Side-chain replacements in an antibody Fv against a BRCT domain-containing protein

The target is a BRCT domain-containing protein from Limosilactobacillus fermentum: MKRTGLQLLAFSNEIVLFTGTLTGYTRSEAQQLVLTAGGRVLNYCSSTVTLLVVGVIDKGLFEPPTTHKLTWALTHEIKLIGEAEFKQLIQNS

The starting Fv, numbered sequentially along each chain: VH: QVQLQESGPGLVKPSETLSLTCTVSGGYDEIYRWSWIRQPPGKGLEWIGYIFSTEVTHYNPSLKSRVTISVDTAKNQFSLNLNSVTAADTAVYYCARLPLRVFFILPSDPDPNVWGQGTPVTVSS VL: DIVMTQSPLSLPVTPGEPASMSCRSSQSSSYFSGISYLDWYLQKPGQSPQLLIYLVSNRASGVSDRFSGSGSGTNFTLKISRVEAEDVGVYYCMQDGEFTFTFGPGTKVDIK

In silico complex, binder last:
């Protein structure tokens, strides 16, 4: 949803959780952008989360490229977007 | 480099269970959708379902009542069971590694979308 | 359920000429408006399907710049600027929904 008069904001009705490292945003900046775009944020896995934003996941050699939040989201069928999608949604709002 | 190979019987009797295994060489991880797709003779592609290494599955609603996909991470394999087959289930069956949308092509990974060669299965008496 | 349609189902082409085909989805693939998760696959005779275009307009590695994708919402187009003999095959669009994939019926491209 574009952020224009009669339209829903990009994150209206979303409760957003972040995992991994965003290359274009600090965590605080990204969370504020979600709030400005009509969403809410959490810092932990919860059944109320509606969207996981996945940044770069940097694990040590020989470890799977995953996080606890990503594994949780896959198990609970939480919607996922990457940083490119996040940036596009913010720019269009 | 990841490669996928389907294996299983090429002939299955009606009403029985079709069982296929996909063997993954080059490692197995949970950021991919480990998928089964089929193609009846002379027809288009039909997605059957996929599994994550966490064992979460998603199935085509038209097949959901008959399909089970499972994973064995210790063996780098994932499997398809399709129950109560009929002649309509005759097809080439493909396994595929399809990325999560959030991990579209990485700079060092020229082709994260990998398909097996396909295995023909005939359902006949 | 998402229904994908493709037009035409059969596309005879002349080498050296442009070609165009379309894909329509019964509903958008986006979790949010403005993002379309629409891919194109090519299946050459006797081969497994190969990814050609992802996210509407991005060419996969090794894909000729003769191929271009466009569209938004529920209507998408694949174009070949100059057809070559190796372009023969069936072109499938695929909508990557939230947790499901839906293939179109395919456009079969053959040389006239």
């Amino acid at each position: 949803m574009k952020r224009t008069g009669l339209q829903l904001l990009a994150f209206s009705n979303e409760i957003v959780l972040f995992t991994g490292t965003l290359t274009g945003y600090t965590r605080s900046e990204a969370q504020q952008l979600v709030l400005t775009a009509g969403g809410r944020v959490l810092n932990y896995c919860s059944s109320t989360v509606t969207l996981l934003v996945v940044g770069v996941i940097d694990k040590g050699l020989f470890e799977p490229p995953t996080t606890h939040k990503l594994t949780w989201a896959l198990t609970h069928e939480i919607k996922l977007i990457g940083e490119a999608e996040f940036k596009q949604l913010i720019q269009n709002s | 480099q990841v490669q996928l190979q389907e294996s299983g019987p090429g002939l299955v009797k009606p009403s029985e269970t079709l069982s296929l295994t996909c063997t993954v060489s080059g490692g197995y991880d949970e950021i991919y959708r480990w998928s089964w797709i089929r193609q009846p003779p002379g027809k288009g592609l039909e997605w059957i379902g996929y599994i994550f290494s966490t064992e979460v599955t998603h199935y085509n609603p038209s097949l959901k009542s008959r399909v089970t996909i499972s994973v064995d991470t210790a063996k780098n394999q994932f499997s398809l069971n399709l129950n109560s087959v009929t002649a309509a289930d005759t097809a080439v069956y493909y396994c595929a590694r399809l990325p999560l949308r959030v991990f579209f092509i990485l700079p060092s990974d020229p082709d994260p979308n990998v398909w097996g060669q396909g295995t023909p299965v005939t359902v006949s008496s | 359920d998402i229904v994908m349609t493709q037009s035409p189902l059969s596309l005879p082409v002349t080498p050296g000429e442009p070609a165009s085909m379309s894909c329509r989805s019964s509903q958008s693939s986006s979790y949010f408006s403005g993002i379309s998760y629409l891919d194109w696959y090519l299946q050459k005779p006797g081969q497994s399907p190969q990814l050609l275009i992802y996210l509407v307009s991005n060419r996969a590695s090794g894909v000729s710049d003769r191929f271009s994708g466009s569209g938004s919402g529920t209507n998408f187009t694949l174009k070949i600027s100059r057809v070559e003999a190796e372009d023969v095959g069936v072109y499938y669009c695929m909508q990557d929904g939230e947790f499901t994939f839906t293939f179109g019926p395919g456009t079969k491209v053959d040389i006239k």

All structures and binding effects here are model predictions, and experiments might show something different.

Step 1. VH Leu100 packs against target Leu74, and VL Ser33 grazes target Leu89. What does VH Leu100Ser + VL Ser33Tyr do?

Result: The design ranks worse, so the start remains the parent. No reliable binding pose emerges. Losing a hydrophobic contact or crowding VL position 33 could be responsible.

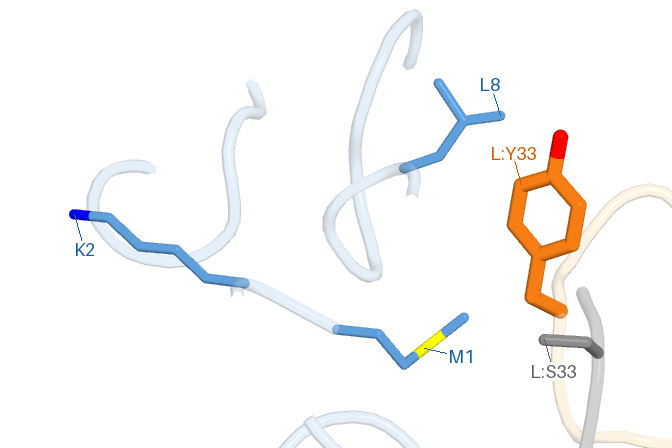
VL Ser33Tyr with target Met1, Lys2 and Leu8, showing the old side chain in gray, the new one in orange and the target's residues in blue. Here and below, any dashes link polar atoms that lie close in one sampled model; the text follows the consensus of the predictions, so the two can differ.

Step 2. VL Phe32 rests on target Leu51, Ile81 and Leu89, while VL Glu98 brushes target Lys79. How does VL Phe32Leu + VL Glu98His fare?

Result: The ranking is about level, and the parent stays. VL Leu32 meets target Phe11, Glu14 and Leu89, and VL His98 just reaches target Leu80. One hydrophobic side chain seems able to stand in for the other.

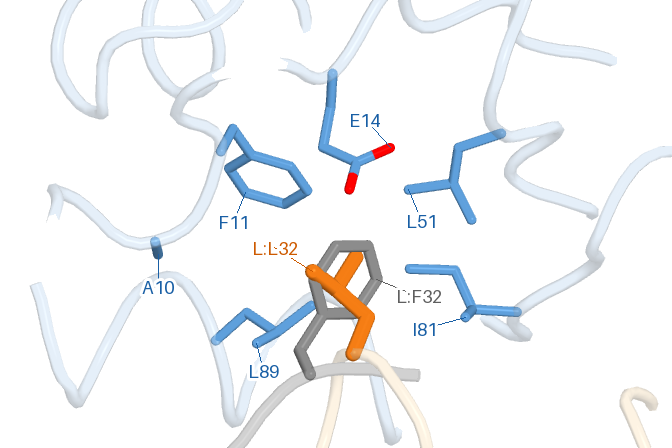
VL Phe32Leu with target Phe11, Glu14, Leu51, Ile81 and Leu89.

Step 3. VH Arg101 has no lasting target contact, and VL Gly34 skims target Gln88. What follows from VH Arg101Lys + VL Gly34Tyr?

Result: The predicted effect is negative, and the pair is dropped. The pose becomes uncertain, so contacts offer no explanation, though a large ring replacing glycine might disturb CDR-L1.

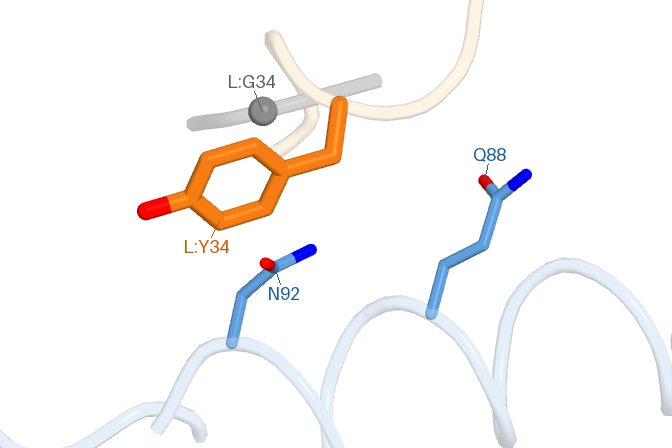
VL Gly34Tyr with target Gln88 and Asn92.

Step 4. VL Tyr31, in CDR-L1, lightly touches target Leu80. What does VL Tyr31Arg change?

Result: It ranks better and becomes the parent. The arginine forms a salt bridge with target Glu14, hydrogen-bonds to the backbone of target Thr50 and lies against target Lys79. Its reach and charge probably engage polar groups that tyrosine left unused.

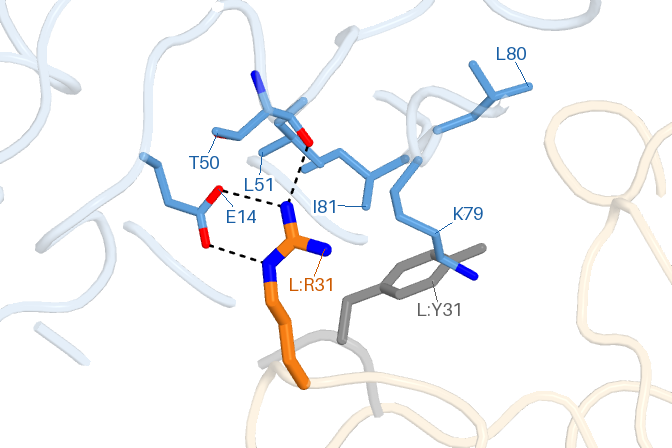
VL Tyr31Arg with target Glu14, Thr50, Lys79 and Leu80.

Step 5. VH Ser53 and VH Pro112 make no steady target contact, while VL Phe32 now touches target Glu14, Leu51 and Leu89. How does VH Ser53Asn + VH Pro112Leu + VL Phe32Leu compare?

Result: The predicted effect is positive, and all three are carried forward. VH Asn53 hydrogen-bonds to target Thr71, VL Leu32 contacts target Leu51, Lys79 and Leu89, and VH Leu112 stays unengaged.

The pose shifts, bringing VH Phe52 onto target Leu70 and VH Glu55 and Val56 onto target Thr71, while VL Arg31 loses its salt bridge and hydrogen bond. Better seating of CDR-H2 on this helix may outweigh that loss, but no single replacement can be credited.

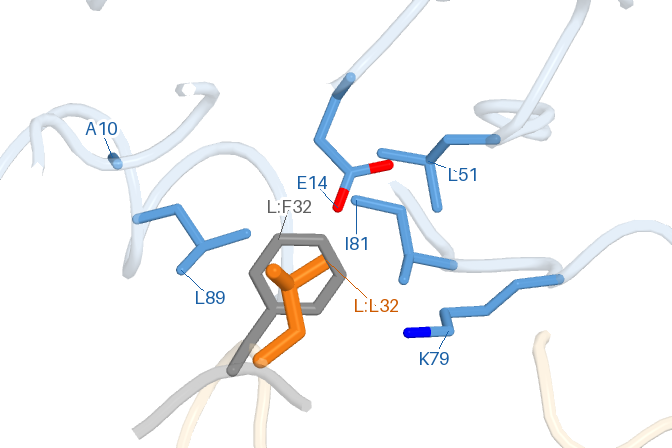
VL Phe32Leu with target Glu14, Leu51, Lys79 and Leu89.

Step 6. VH Ile31 and VH Phe104 lack steady target contacts, and VL Glu98 touches target Leu80 and hydrogen-bonds to its backbone. What comes of VH Ile31Leu + VH Phe104Lys + VL Glu98His?

Result: This combination ranks better and is the new parent. VH Leu31 meets target Lys59, VH Lys104 pairs backbone to backbone with target Ile57, and VL His98 keeps the packing without the hydrogen bond. VH Asp29 also gains a salt bridge to target Lys59. The benefit may come from closer engagement of this strand and loop, rather than from the lysine's charge.

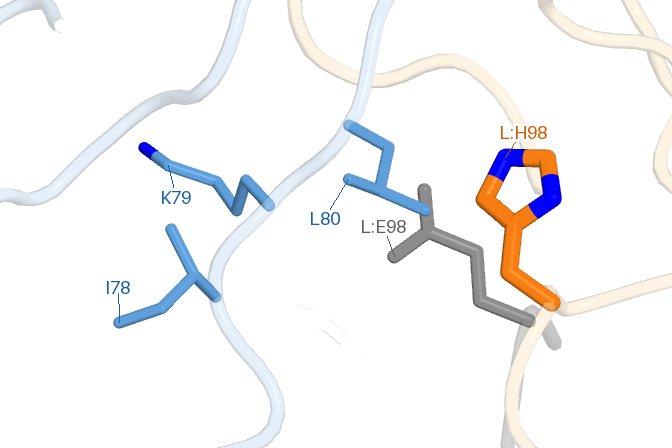
VL Glu98His with target Ile78, Lys79 and Leu80.

Step 7. VL Ser29 has no regular partner on the target. What does VL Ser29Ala do?

Result: The ranking hardly moves, and the parent is retained. Alanine makes no steady contact either. Elsewhere, CDR-L1 gains contacts while CDR-H3 loses some, including the VH Lys104 backbone bond, and these changes may offset each other.

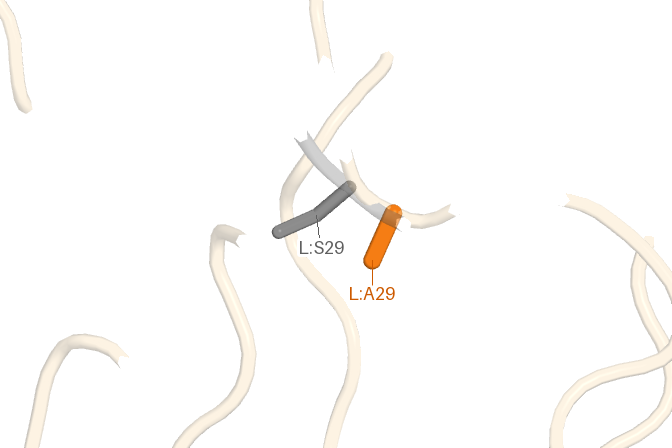
VL Ser29Ala, with no target residue close enough to be drawn.

Step 8. VH Asp29 forms a salt bridge with target Lys59, VH Phe52 covers target Leu70 and Leu74, and VL Ser33 hydrogen-bonds to target Glu85. What is the effect of VH Asp29Glu + VH Phe52Val + VL Ser33Gln?

Result: The design ranks far worse and is discarded. The pose moves, VH Glu29 and VL Gln33 lose steady contact, and VH Val52 reaches only target Leu74. The longer polar side chains may fit poorly, and valine is probably too small to span both leucines.

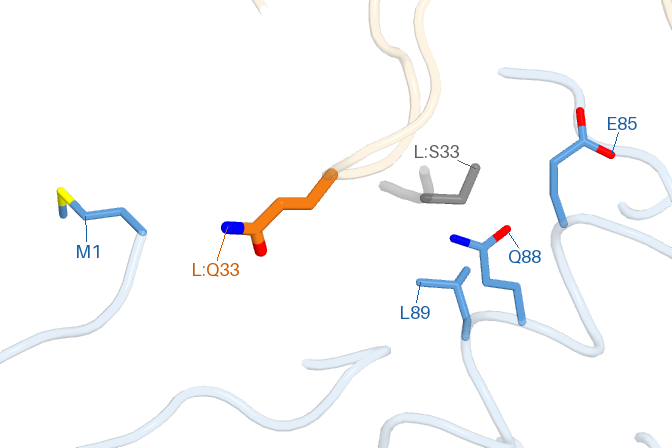
VL Ser33Gln with target Glu85, Gln88 and Leu89.

Step 9. VH Val102 sits on target Leu80 and Ile81, VH Ile105 on target Lys59, and VL Leu32 on target Leu51 and Leu89. How does VH Val102Thr + VH Ile105Glu + VL Leu32Phe fare?

Result: The predicted effect is strongly negative, so the parent stands. VH Thr102 adds target Val54 and VL Phe32 adds target Glu14, but VH Glu105 disengages, and neighbouring CDR-H3 residues lose contacts with target Val56, Ile57 and Leu70. Polar groups plausibly suit this hydrophobic patch poorly, although the three replacements cannot be separated.

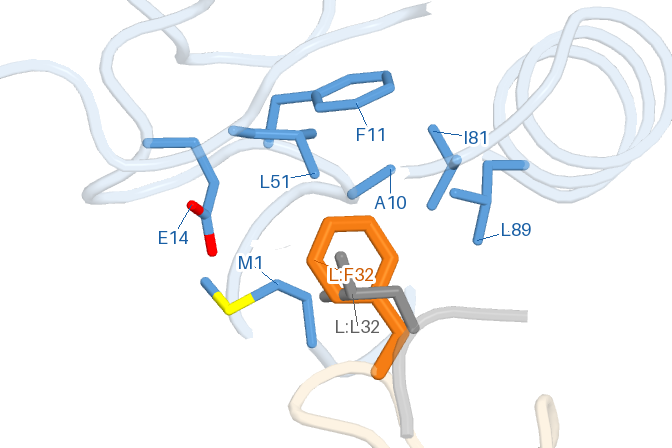
VL Leu32Phe with target Glu14, Leu51, Ile81 and Leu89.

Step 10. VL Phe99, in CDR-L3, packs against target Leu74 and Glu77. What happens with VL Phe99Leu?

Result: It ranks worse and is not kept. Leucine touches the same residues, but VH His58, Lys104 and Ile105 lose contacts with target Glu77, Ile57 and Lys59 respectively. The ring may help position VH in this parent, though the local contacts alone do not explain the drop.

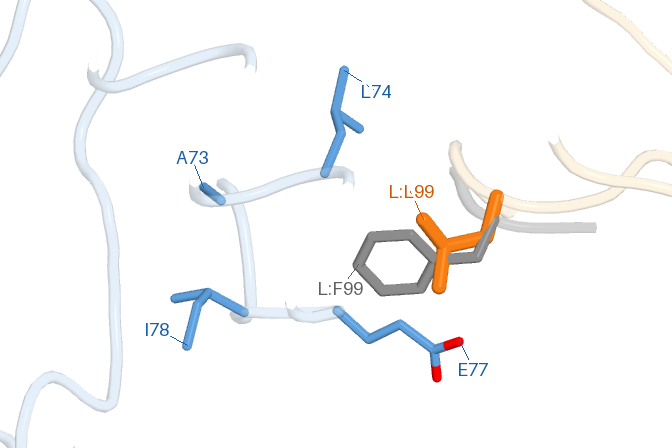
VL Phe99Leu with target Ala73, Leu74, Glu77 and Ile78.

Step 11. In CDR-H3, VH Phe103 lies against target Val54, Ile57 and Leu70, and VH Ile105 against target Lys59. What does VH Phe103Leu + VH Ile105Leu bring?

Result: The predicted effect is positive, making this the parent. VH Leu103 keeps the same partners, and VH Leu105 moves onto target Ile57. VH Leu31, Leu100 and Val102 gain target Thr67, Leu70 and Gly82 respectively. Together the leucines may let the loop settle more closely into the hydrophobic surface.

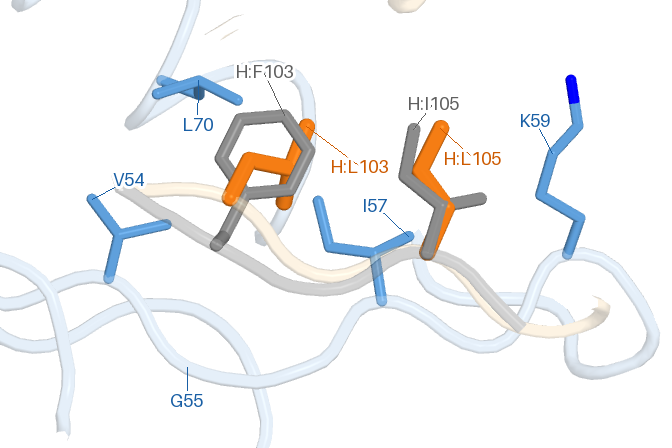
VH Phe103Leu + VH Ile105Leu with target Val54, Ile57, Lys59 and Leu70.

Step 12. VH Val102 contacts target Val54, Leu80, Ile81 and Gly82, while VL Phe99 still touches target Leu74 and Glu77. How does VH Val102Met + VL Phe99Val compare?

Result: The two designs rank about equally, and the parent stays. VH Met102 keeps valine's partners, VL Val99 retains only target Glu77, and VH Leu103 loses target Val54. Methionine might compensate for the smaller VL residue, or the ring may matter less in this parent.

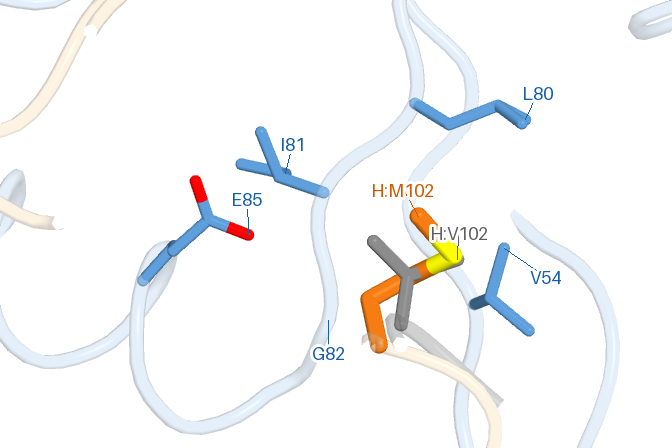
VH Val102Met with target Val54, Leu80, Ile81 and Gly82.

Step 13. Target Leu74 is grazed by VH Tyr50 and packed by VH Phe52 and VL Phe99, which also reach target Leu70 and Glu77 respectively. What follows from VH Tyr50Arg + VH Phe52Tyr + VL Phe99Ile?

Result: The variant ranks far worse and is set aside. It has no dependable pose from which to read contacts. Adding a charge and a hydroxyl around the target's leucines is one possible cause.

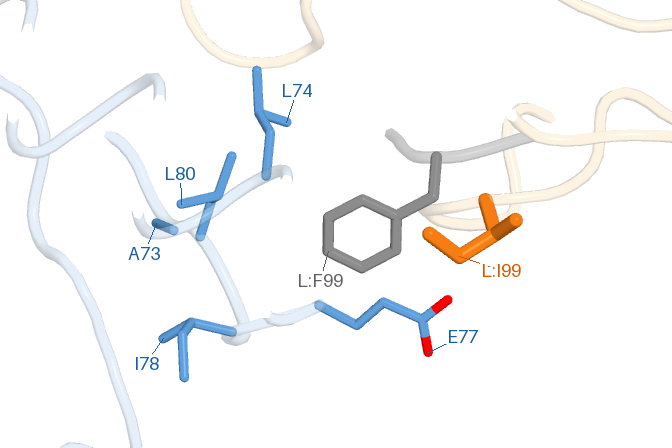
VL Phe99Ile with target Ala73, Leu74, Glu77 and Ile78.

Step 14. VL Arg31 now has no steady target contact, and VL Gly34 hydrogen-bonds through its backbone to target Gln88. What does VL Arg31Met + VL Gly34Asn do?

Result: The predicted effect is neutral, leaving the parent in place. VL Met31 brushes target Lys79, and VL Asn34 keeps the backbone bond while packing on target Gln88. With its salt bridge already gone, the arginine probably has little left to lose.

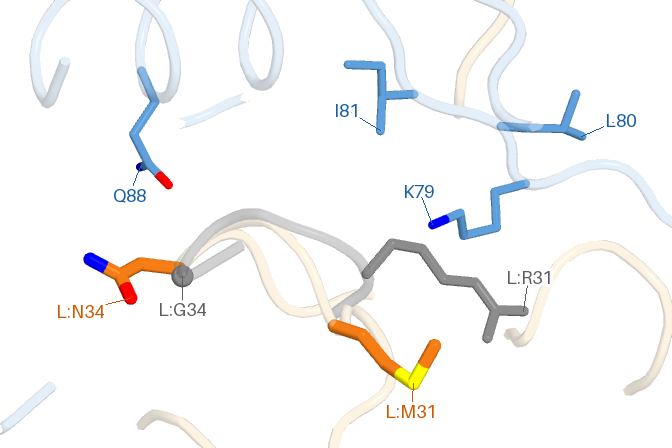
VL Arg31Met + VL Gly34Asn with target Lys79, Leu80, Ile81 and Gln88.

Step 15. VH Val56 rests on target Thr71 and Leu74, VH Leu105 on target Ile57, and VL Leu32 on target Glu14, Leu51 and Leu89. What comes of VH Val56Ile + VH Leu105Gly + VL Leu32Val?

Result: The predicted effect is strongly negative, and none is kept. VH Ile56 holds the same contacts, but VH Gly105 has no steady partner and VL Val32 reaches only target Lys79. VH Asn53 also loses its hydrogen bond. Removing hydrophobic bulk from two loops is the likeliest cause.

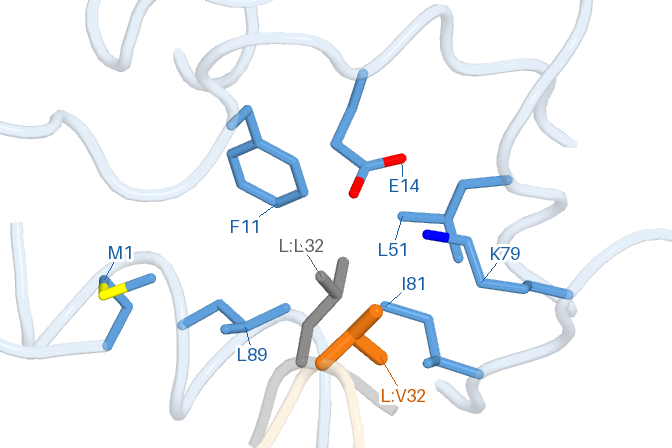
VL Leu32Val with target Glu14, Leu51, Lys79 and Leu89.

Step 16. VL Ser33 hydrogen-bonds to target Glu85 and packs against it and target Leu89. How does VL Ser33Asn fare?

Result: It ranks about the same, so serine stays. Asparagine only grazes target Glu85, suggesting that the serine's contacts contribute little on their own.

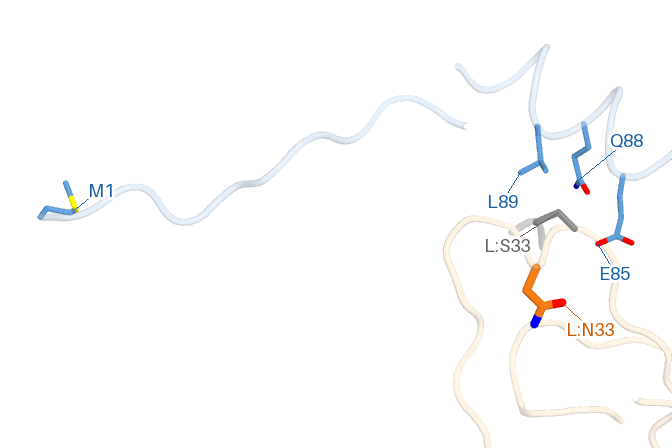
VL Ser33Asn with target Glu85, Gln88 and Leu89.

Step 17. VH His58, in CDR-H2, hydrogen-bonds to the backbone of target Leu74 and touches target Glu77. What does VH His58Lys change?

Result: There is no clear change in rank, and the parent is kept. Lysine bonds to the backbones of target Leu74 and Thr75 and forms a salt bridge with target Glu77, while VH Leu100 loses target Leu74. That loss, or the cost of stripping water from the charges, may cancel the gain.

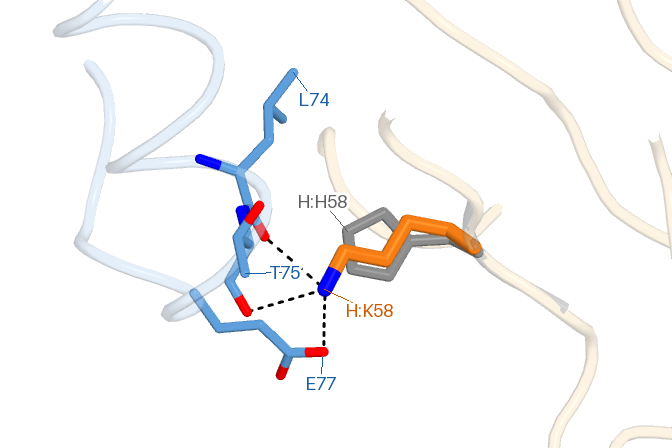
VH His58Lys with target Leu74, Thr75 and Glu77.

Step 18. VH Asn53 hydrogen-bonds to target Thr71, VH Val56 packs on target Thr71 and Leu74, and VL Ser33 contacts target Glu85 and Leu89. What is the effect of VH Asn53Tyr + VH Val56Ala + VL Ser33Ala?

Result: The design ranks far worse and is dropped. VH Tyr53 has no steady contact, VH Ala56 merely skims target Leu74 and Thr75, and VL Ala33 packs without the hydrogen bond. Since step 16 gives up that bond at no clear cost, the CDR-H2 replacements are the stronger suspects.

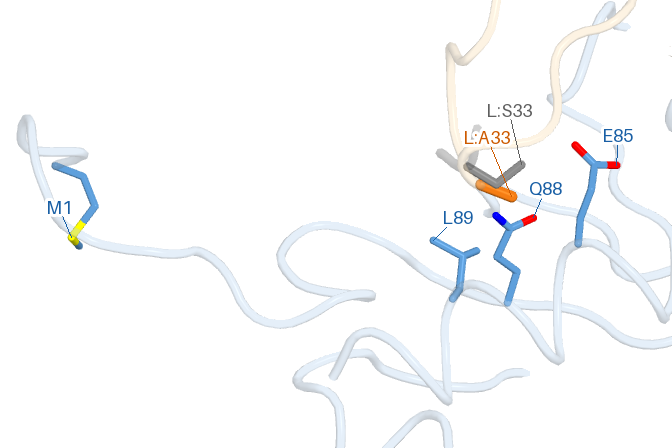
VL Ser33Ala with target Glu85, Gln88 and Leu89.

The best design is the parent from step 11, which ranks far better than the start and has a confidently predicted interface. It carries VH Ile31Leu + Ser53Asn + Phe103Leu + Phe104Lys + Ile105Leu + Pro112Leu and VL Tyr31Arg + Phe32Leu + Glu98His.

Its sequence is: VH: QVQLQESGPGLVKPSETLSLTCTVSGGYDELYRWSWIRQPPGKGLEWIGYIFNTEVTHYNPSLKSRVTISVDTAKNQFSLNLNSVTAADTAVYYCARLPLRVLKLLPSDPDLNVWGQGTPVTVSS VL: DIVMTQSPLSLPVTPGEPASMSCRSSQSSSRLSGISYLDWYLQKPGQSPQLLIYLVSNRASGVSDRFSGSGSGTNFTLKISRVEAEDVGVYYCMQDGHFTFTFGPGTKVDIK

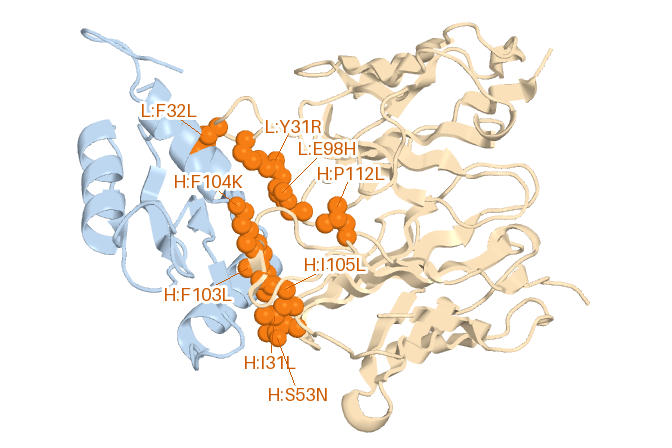
The whole final complex, with the target in pale blue, the binder in pale orange and side chains that differ from the start as orange spheres.

The predictions favor a hydrophobic centre built on CDR-H3: leucines at VH 100, 103 and 105 and valine or methionine at VH 102, covering target Val54, Ile57, Leu70, Leu74, Leu80 and Ile81. VH 104 and 106 add backbone bonds along target Ile57 and Lys59. The target's Leu70 to Leu74 helix suits VH Phe52, a medium hydrophobic residue at VH 56 and a compact hydrogen-bonding one such as VH Asn53. Leucine at VL 32 covers target Leu51 and Leu89, and phenylalanine is the safest choice at VL 99.

Polar contacts ring this centre, with VH Asp29 and Glu30 at target Lys59 and VL Tyr37 at target Glu85, though an added salt bridge does not always improve the ranking. The predictions argue against shrinking the main hydrophobic side chains to glycine or alanine, making them polar, or putting tyrosine at VL 33 or 34. These warnings rest on combined replacements, so each is tentative for any single position.